# Amino acid swaps in a nanobody against a FeoA family protein

The target was a bacterial FeoA family protein.

Target sequence: MDKIRLNKLKPGAKGKIVNIALKGASGRRLMDLGFIPGSDFTVVRNAPLVDPVELEIRDNNVSIRHDEAKFIEVIVSE

Starting nanobody, numbered sequentially along the chain: QVQLVESGGGLVQAEGSLRLSCLVSGDSSFILIWGWYRQAPGKQREFVARINDEETPDYADSVRGRFTISKDNSKKTLYLQMGSLQPEDTAVYYCRLVKTRVYWGQGTQVTVSS

In silico complex, binder last:
Amino acid sequence: MDKIRLNKLKPGAKGKIVNIALKGASGRRLMDLGFIPGSDFTVVRNAPLVDPVELEIRDNNVSIRHDEAKFIEVIVSE
Amino acid sequence: QVQLVESGGGLVQAEGSLRLSCLVSGDSSFILIWGWYRQAPGKQREFVARINDEETPDYADSVRGRFTISKDNSKKTLYLQMGSLQPEDTAVYYCRLVKTRVYWGQGTQVTVSS
Repeated sequence: MDKIRLNKLKPGAKGKIVNIALKGASGRRLMDLGFIPGSDFTVVRNAPLVDPVELEIRDNNVSIRHDEAKFIEVIVSE
Repeated sequence: QVQLVESGGGLVQAEGSLRLSCLVSGDSSFILIWGWYRQAPGKQREFVARINDEETPDYADSVRGRFTISKDNSKKTLYLQMGSLQPEDTAVYYCRLVKTRVYWGQGTQVTVSS
């Protein structure tokens, strides 16, 4: 399976969340924001040197840091 | 837009070798995964090999040790070196890239005769 870390995707990329490898309260917060396996996402903004990574998840705009995004594994849509 | 063109397929005898190439044209920036897939008649398309932006290769068990994936970024070309070919390797081979979306080539036929 072509799993990719979310922090590597450029604006316009679309796909589905596969796994969240961040544990504890930080992981739970990400799940509450919509980072749940099977959820659709679109990358809205991602500058390599600048937080945040901005995403759209099921009609919600969500911003997270690059050091959080690297623990979110996704697949890119066809 | 990205376009992929495979080449190097053909007819080869069992135990022979072939080298496939996939030329990437258009916007080749930010490619995250380079890969080869294949489809034999009447079967689903299956994974063969992939290489990520860290150049770490991964192979299907059926080809591990016989096939080698590599890329040349300056030539915008992905390669598949296929050795010890068997009739079961007969398929159309497809180049695949992942960037903001997935791109596929048109495929190149590989036929391995016994």

All structures and changes in binding were computed, not measured.

## T to H at position 100

The mutant with T to H at position 100, in CDR3, was predicted to bind more weakly than the starting nanobody, which remained the working design. Threonine and histidine both rested against target A13. The larger ring gained no new partner, but the contacts did not explain the loss.

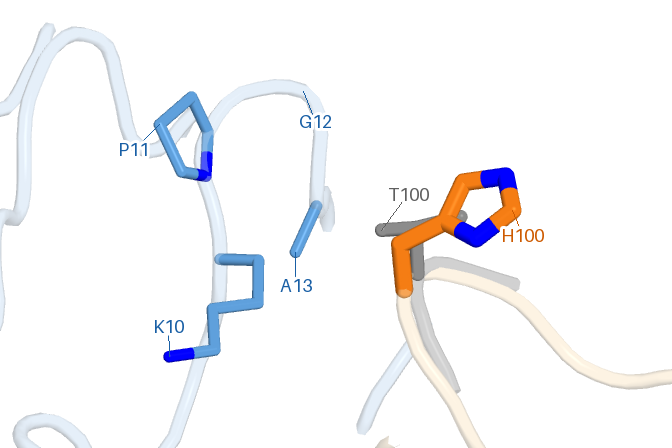
T to H at position 100 near target G12 and A13, with the old side chain gray, the new one orange and target residues blue. Only one of the repeated predictions is pictured each time, with dashes for its possible hydrogen bonds; some don't hold up in repeat predictions, and the text doesn't count them.

## F to D at position 30 and L to F at position 32

Together, these CDR1 swaps were expected to reduce affinity sharply. Binder F30 had lain against target K10, and binder L32 against target I4 and K8. The mutant could not be placed reliably on the target. Phenylalanine may have crowded the space that leucine filled, though neither swap was tested alone.

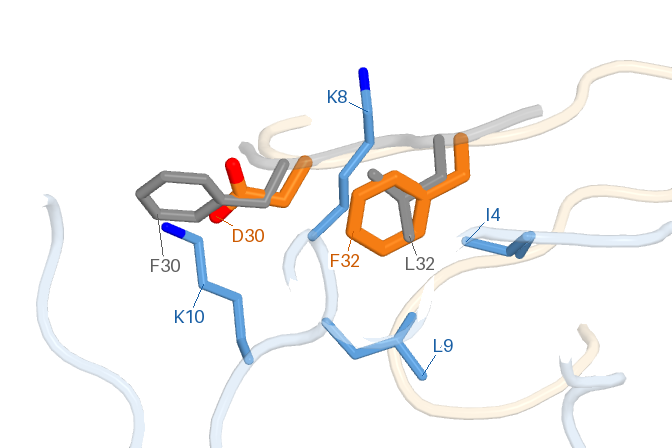
F to D at position 30 and L to F at position 32, with target I4, K8 and K10.

## R to N at position 96 and T to Y at position 100

This CDR3 mutant was expected to be a much weaker binder. Binder R96 had formed salt bridges with target D2 and E78, while binder T100 touched target A13. No dependable binding geometry emerged. Neutral asparagine could not have kept those bridges, and the bulk of tyrosine may also have mattered.

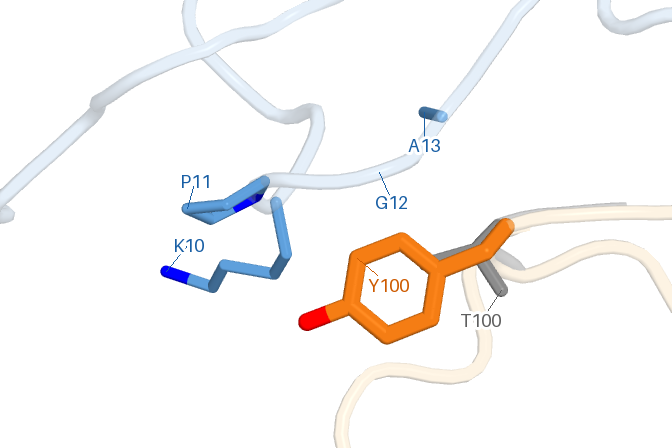
T to Y at position 100, overlaid on the working design's pose, near target G12 and A13.

## R to K at position 50 and R to E at position 96

With these swaps in CDR2 and CDR3, the nanobody was predicted to bind far more weakly. Both arginines had paired with target D2, and binder R96 also with target E78. The mutant's placement was uncertain. Lysine preserved a positive charge whereas glutamate reversed one, so repulsion from the target's acids was a plausible cause.

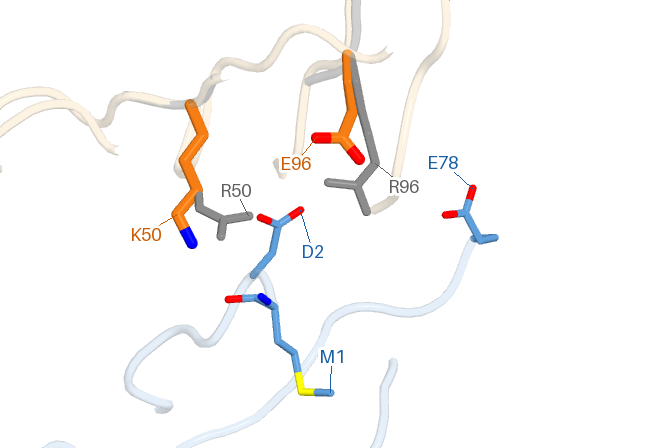
R to K at position 50 and R to E at position 96, overlaid on the working design's pose, with target D2 and E78.

## R to H at position 96 and R to T at position 101

Replacing these two CDR3 arginines was expected to reduce affinity greatly. Binder R101 had only grazed target V76 and S77, unlike the salt-bridged R96. The new contacts could not be established, but histidine, shorter and mostly uncharged at neutral pH, was probably a poor partner for target D2 and E78.

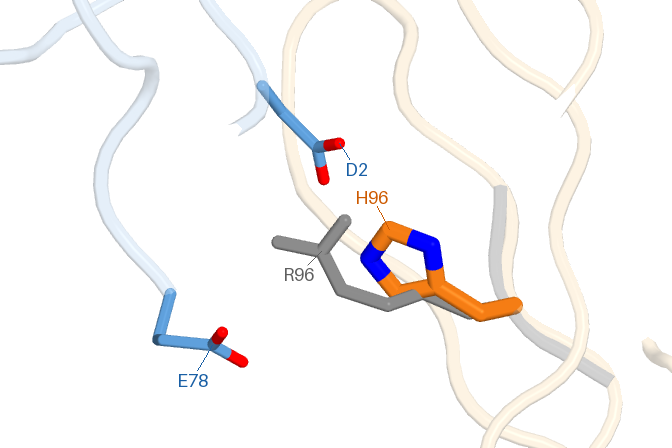
R to H at position 96, overlaid on the working design's pose, with target D2 and E78.

## L to I at position 32 and R to Y at position 101

The mutant carrying this pair was predicted to bind much more weakly. It yielded no trustworthy complex. Isoleucine branches nearer the backbone than leucine and may have fitted target I4 and K8 less well. Alternatively, tyrosine may have disturbed CDR3, where arginine had skimmed the target.

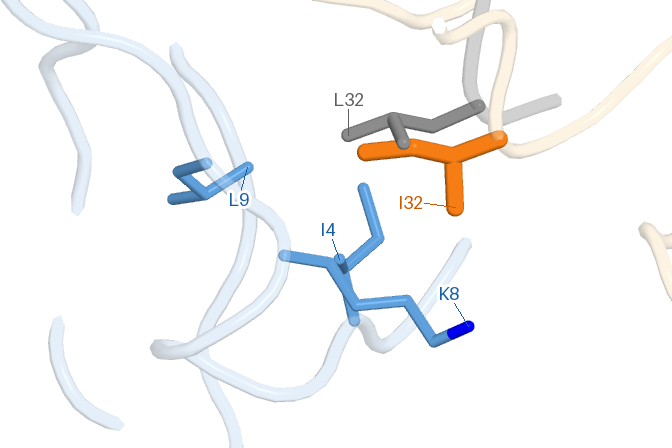
L to I at position 32, beside target I4, K8 and L9.

## D to Y at position 53 and T to V at position 100

A far weaker binder was expected from these swaps. Binder D53, in CDR2, had formed a salt bridge with target K8, and binder T100 had met target A13. The mutant's orientation was unresolved. Since valine roughly matched threonine in size, the lost charge at position 53 seemed the likelier cause.

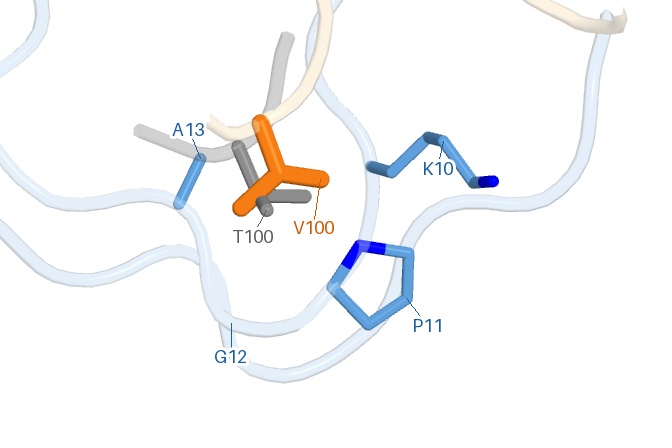
T to V at position 100, near target G12 and A13.

## F to L at position 30 and L to N at position 32

These CDR1 swaps were expected to reduce affinity substantially. The old side chains had covered target K10, I4 and K8, but the new ones could not be located with confidence. Polar asparagine may have been ill suited to the nonpolar surface of target I4, although position 30 could have contributed.

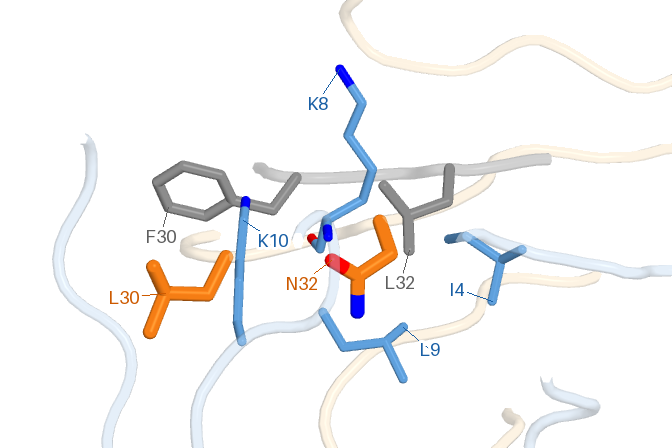
F to L at position 30 and L to N at position 32, with target I4, K8 and K10.

## F to L at position 30 and R to G at position 50

This mutant was predicted to bind more weakly, so the starting nanobody was still the working design. Leucine kept the contact with target K10. Glycine lost the salt bridge to target D2 and scarcely reached target M1. Binder I33 and F47 gained contacts with that methionine, apparently too little to compensate.

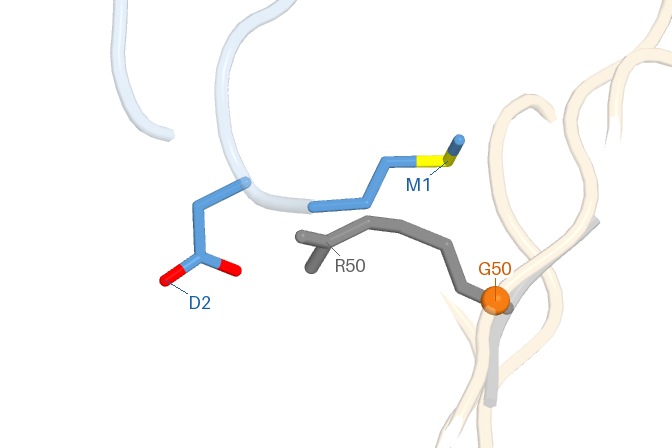
R to G at position 50, beside target M1 and D2.

## R to K at position 50

On its own, R to K at position 50 was expected to enhance affinity, and the mutant became the working design. Lysine kept the salt bridge to target D2 without arginine's additional packing against it. The contacts did not explain the gain, but the result pointed to binder E96 as the liability in the earlier double mutant.

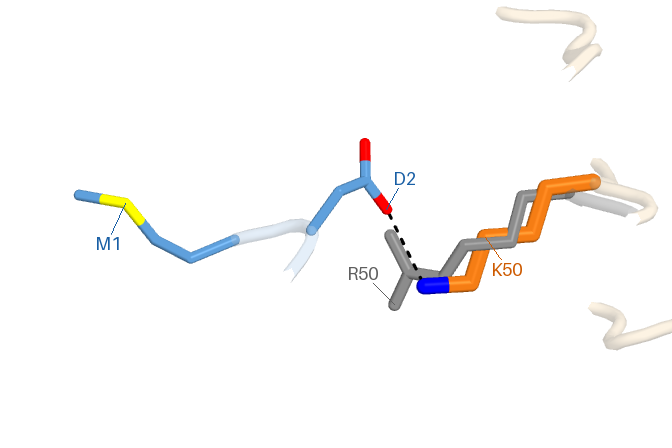
R to K at position 50, beside target M1 and D2.

## F to M at position 30 and R to K at position 101

This mutant was predicted to bind far more weakly than the new working design. Methionine still leaned on target K10, and lysine, like arginine, only brushed target V76 and S77, though a faint contact with target E78 disappeared. Such small differences did not account for so large a loss.

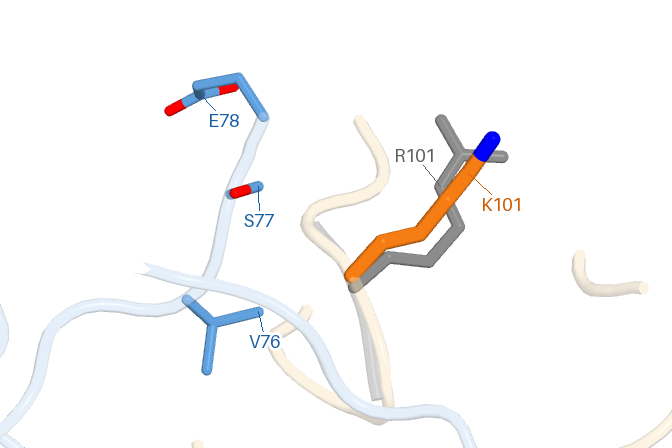
R to K at position 101, near target V76, S77 and E78.

## L to Q at position 32

The swap of L to Q at position 32 was expected to reduce affinity. Glutamine retained the contacts with target I4 and K8 and added a hydrogen bond to the latter's backbone. That bond may not have repaid the cost of removing an amide from water and setting it against a nonpolar surface.

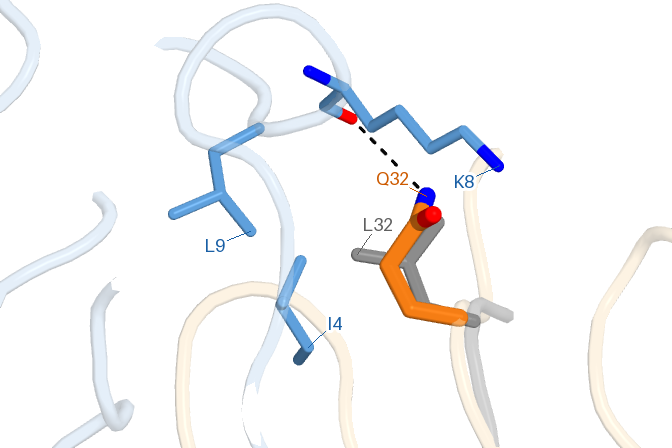
L to Q at position 32, beside target I4, K8 and L9.

## F to D at position 30 and P to I at position 57

This mutant was predicted to bind more tightly, and both swaps entered the working design. Aspartate lay against target K10 as phenylalanine had, and binder D53 gained packing against target K8. Position 57, in CDR2, made no lasting target contact before or after.

A negative charge near lysine may have helped, although binder D30 formed no salt bridge, or replacing proline may have relaxed the loop. Neither swap could be credited alone, but the result cast suspicion on F32 in the earlier mutant containing D30.

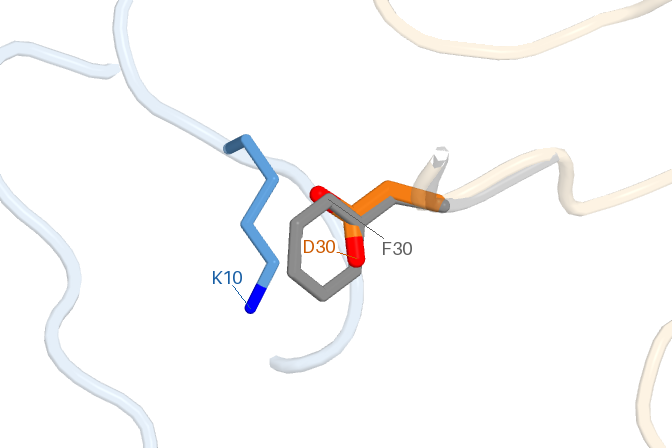
F to D at position 30, beside target K10.

## I to R at position 33 and V to F at position 98

The resulting mutant was expected to be a much weaker binder. Binder I33 had sat against target D2 and I4, and binder V98 against target I4 and V76. No convincing arrangement was found for the mutant. Both replacements were larger and one was charged, so they may have disrupted the close packing around target I4.

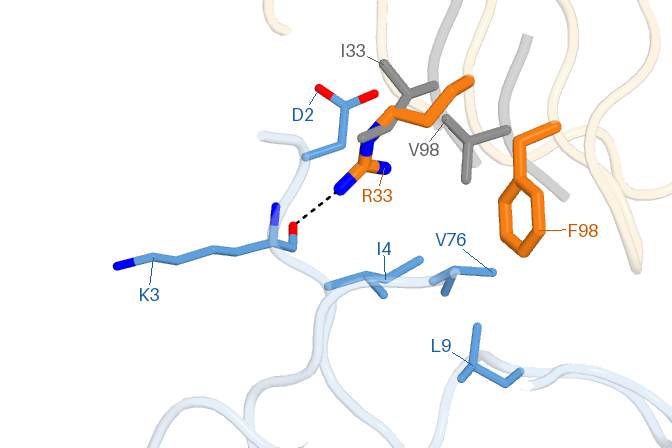
I to R at position 33 and V to F at position 98, with target D2, I4 and V76.

## R to K at position 96 and K to G at position 99

These CDR3 swaps were expected to enhance affinity, and both were carried forward. In the working design, binder R96 had by then bridged only to target D2, and lysine preserved that pairing. Position 99 stayed in marginal contact with target L9 and V76.

Elsewhere, binder Y37 gained a hydrogen bond to target D2, binder K50 gained one to the backbone of target M1, and binder T100 exchanged a contact with target K10 for one with G12. The smaller cation, the flexible glycine or both may have let the interface settle more closely.

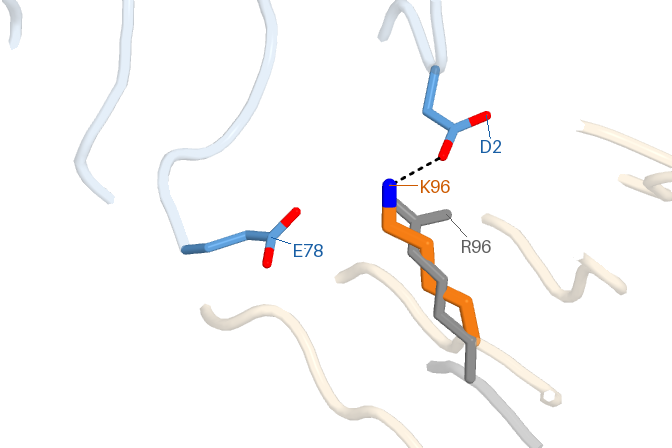
R to K at position 96, with target D2 and E78.

## L to G at position 32

With L to G at position 32, the nanobody was predicted to bind more weakly, and the swap was dropped. Glycine hardly reached target I4 and lost target K8. That lysine also lost its packing with binder D53 and its salt bridge with binder E54, while binder V98 parted from target V76. Binder D27 and T100 made new contacts with target K10, but the pattern suggested that leucine had helped hold the surrounding interface in place.

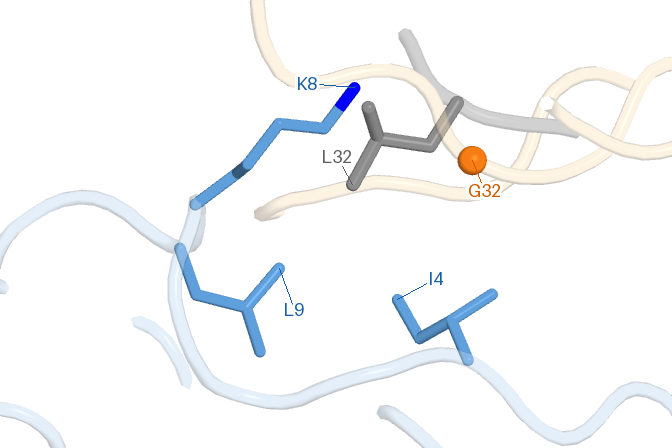
L to G at position 32, beside target I4, K8 and L9.

## The final design

The best design combined F to D at position 30, R to K at position 50, P to I at position 57, R to K at position 96 and K to G at position 99. It was predicted to bind far more tightly than the starting nanobody, and its interface was modelled with confidence.

Final sequence: QVQLVESGGGLVQAEGSLRLSCLVSGDSSDILIWGWYRQAPGKQREFVAKINDEETIDYADSVRGRFTISKDNSKKTLYLQMGSLQPEDTAVYYCKLVGTRVYWGQGTQVTVSS

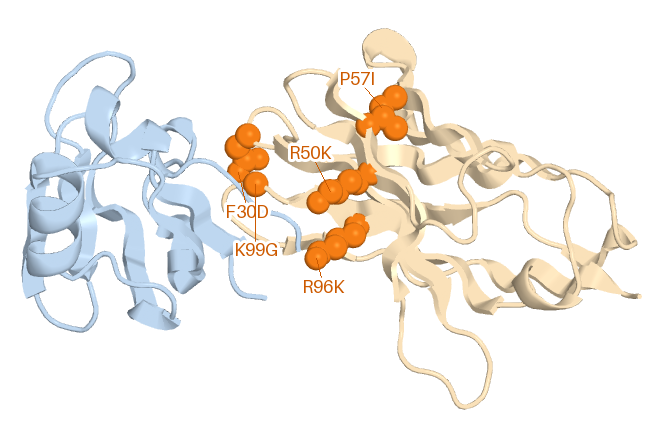
The final complex, with the target pale blue, the binder pale orange and side chains that differ from the start as orange spheres.

## What the predictions favored

The predictions favored positive charges at binder positions 50 and 96, facing target D2, with lysine at both in the best design. Around target I4 and V76, they favored the aliphatic binder residues L32, I33 and V98. Acidic binder residues lay beside the target's lysines, D53 and E54 at K8 and D30 at K10. A small threonine at position 100 suited target G12 and A13, while framework Y37 and W104 supplied hydrogen bonds to target D2 and E78, respectively.

The clearest things to avoid, shown by single swaps, were glutamine or glycine at position 32 and histidine at position 100. Paired swaps also argued, less directly, against removing the charge at positions 50, 53 or 96, enlarging positions 33 and 98, or replacing binder R101.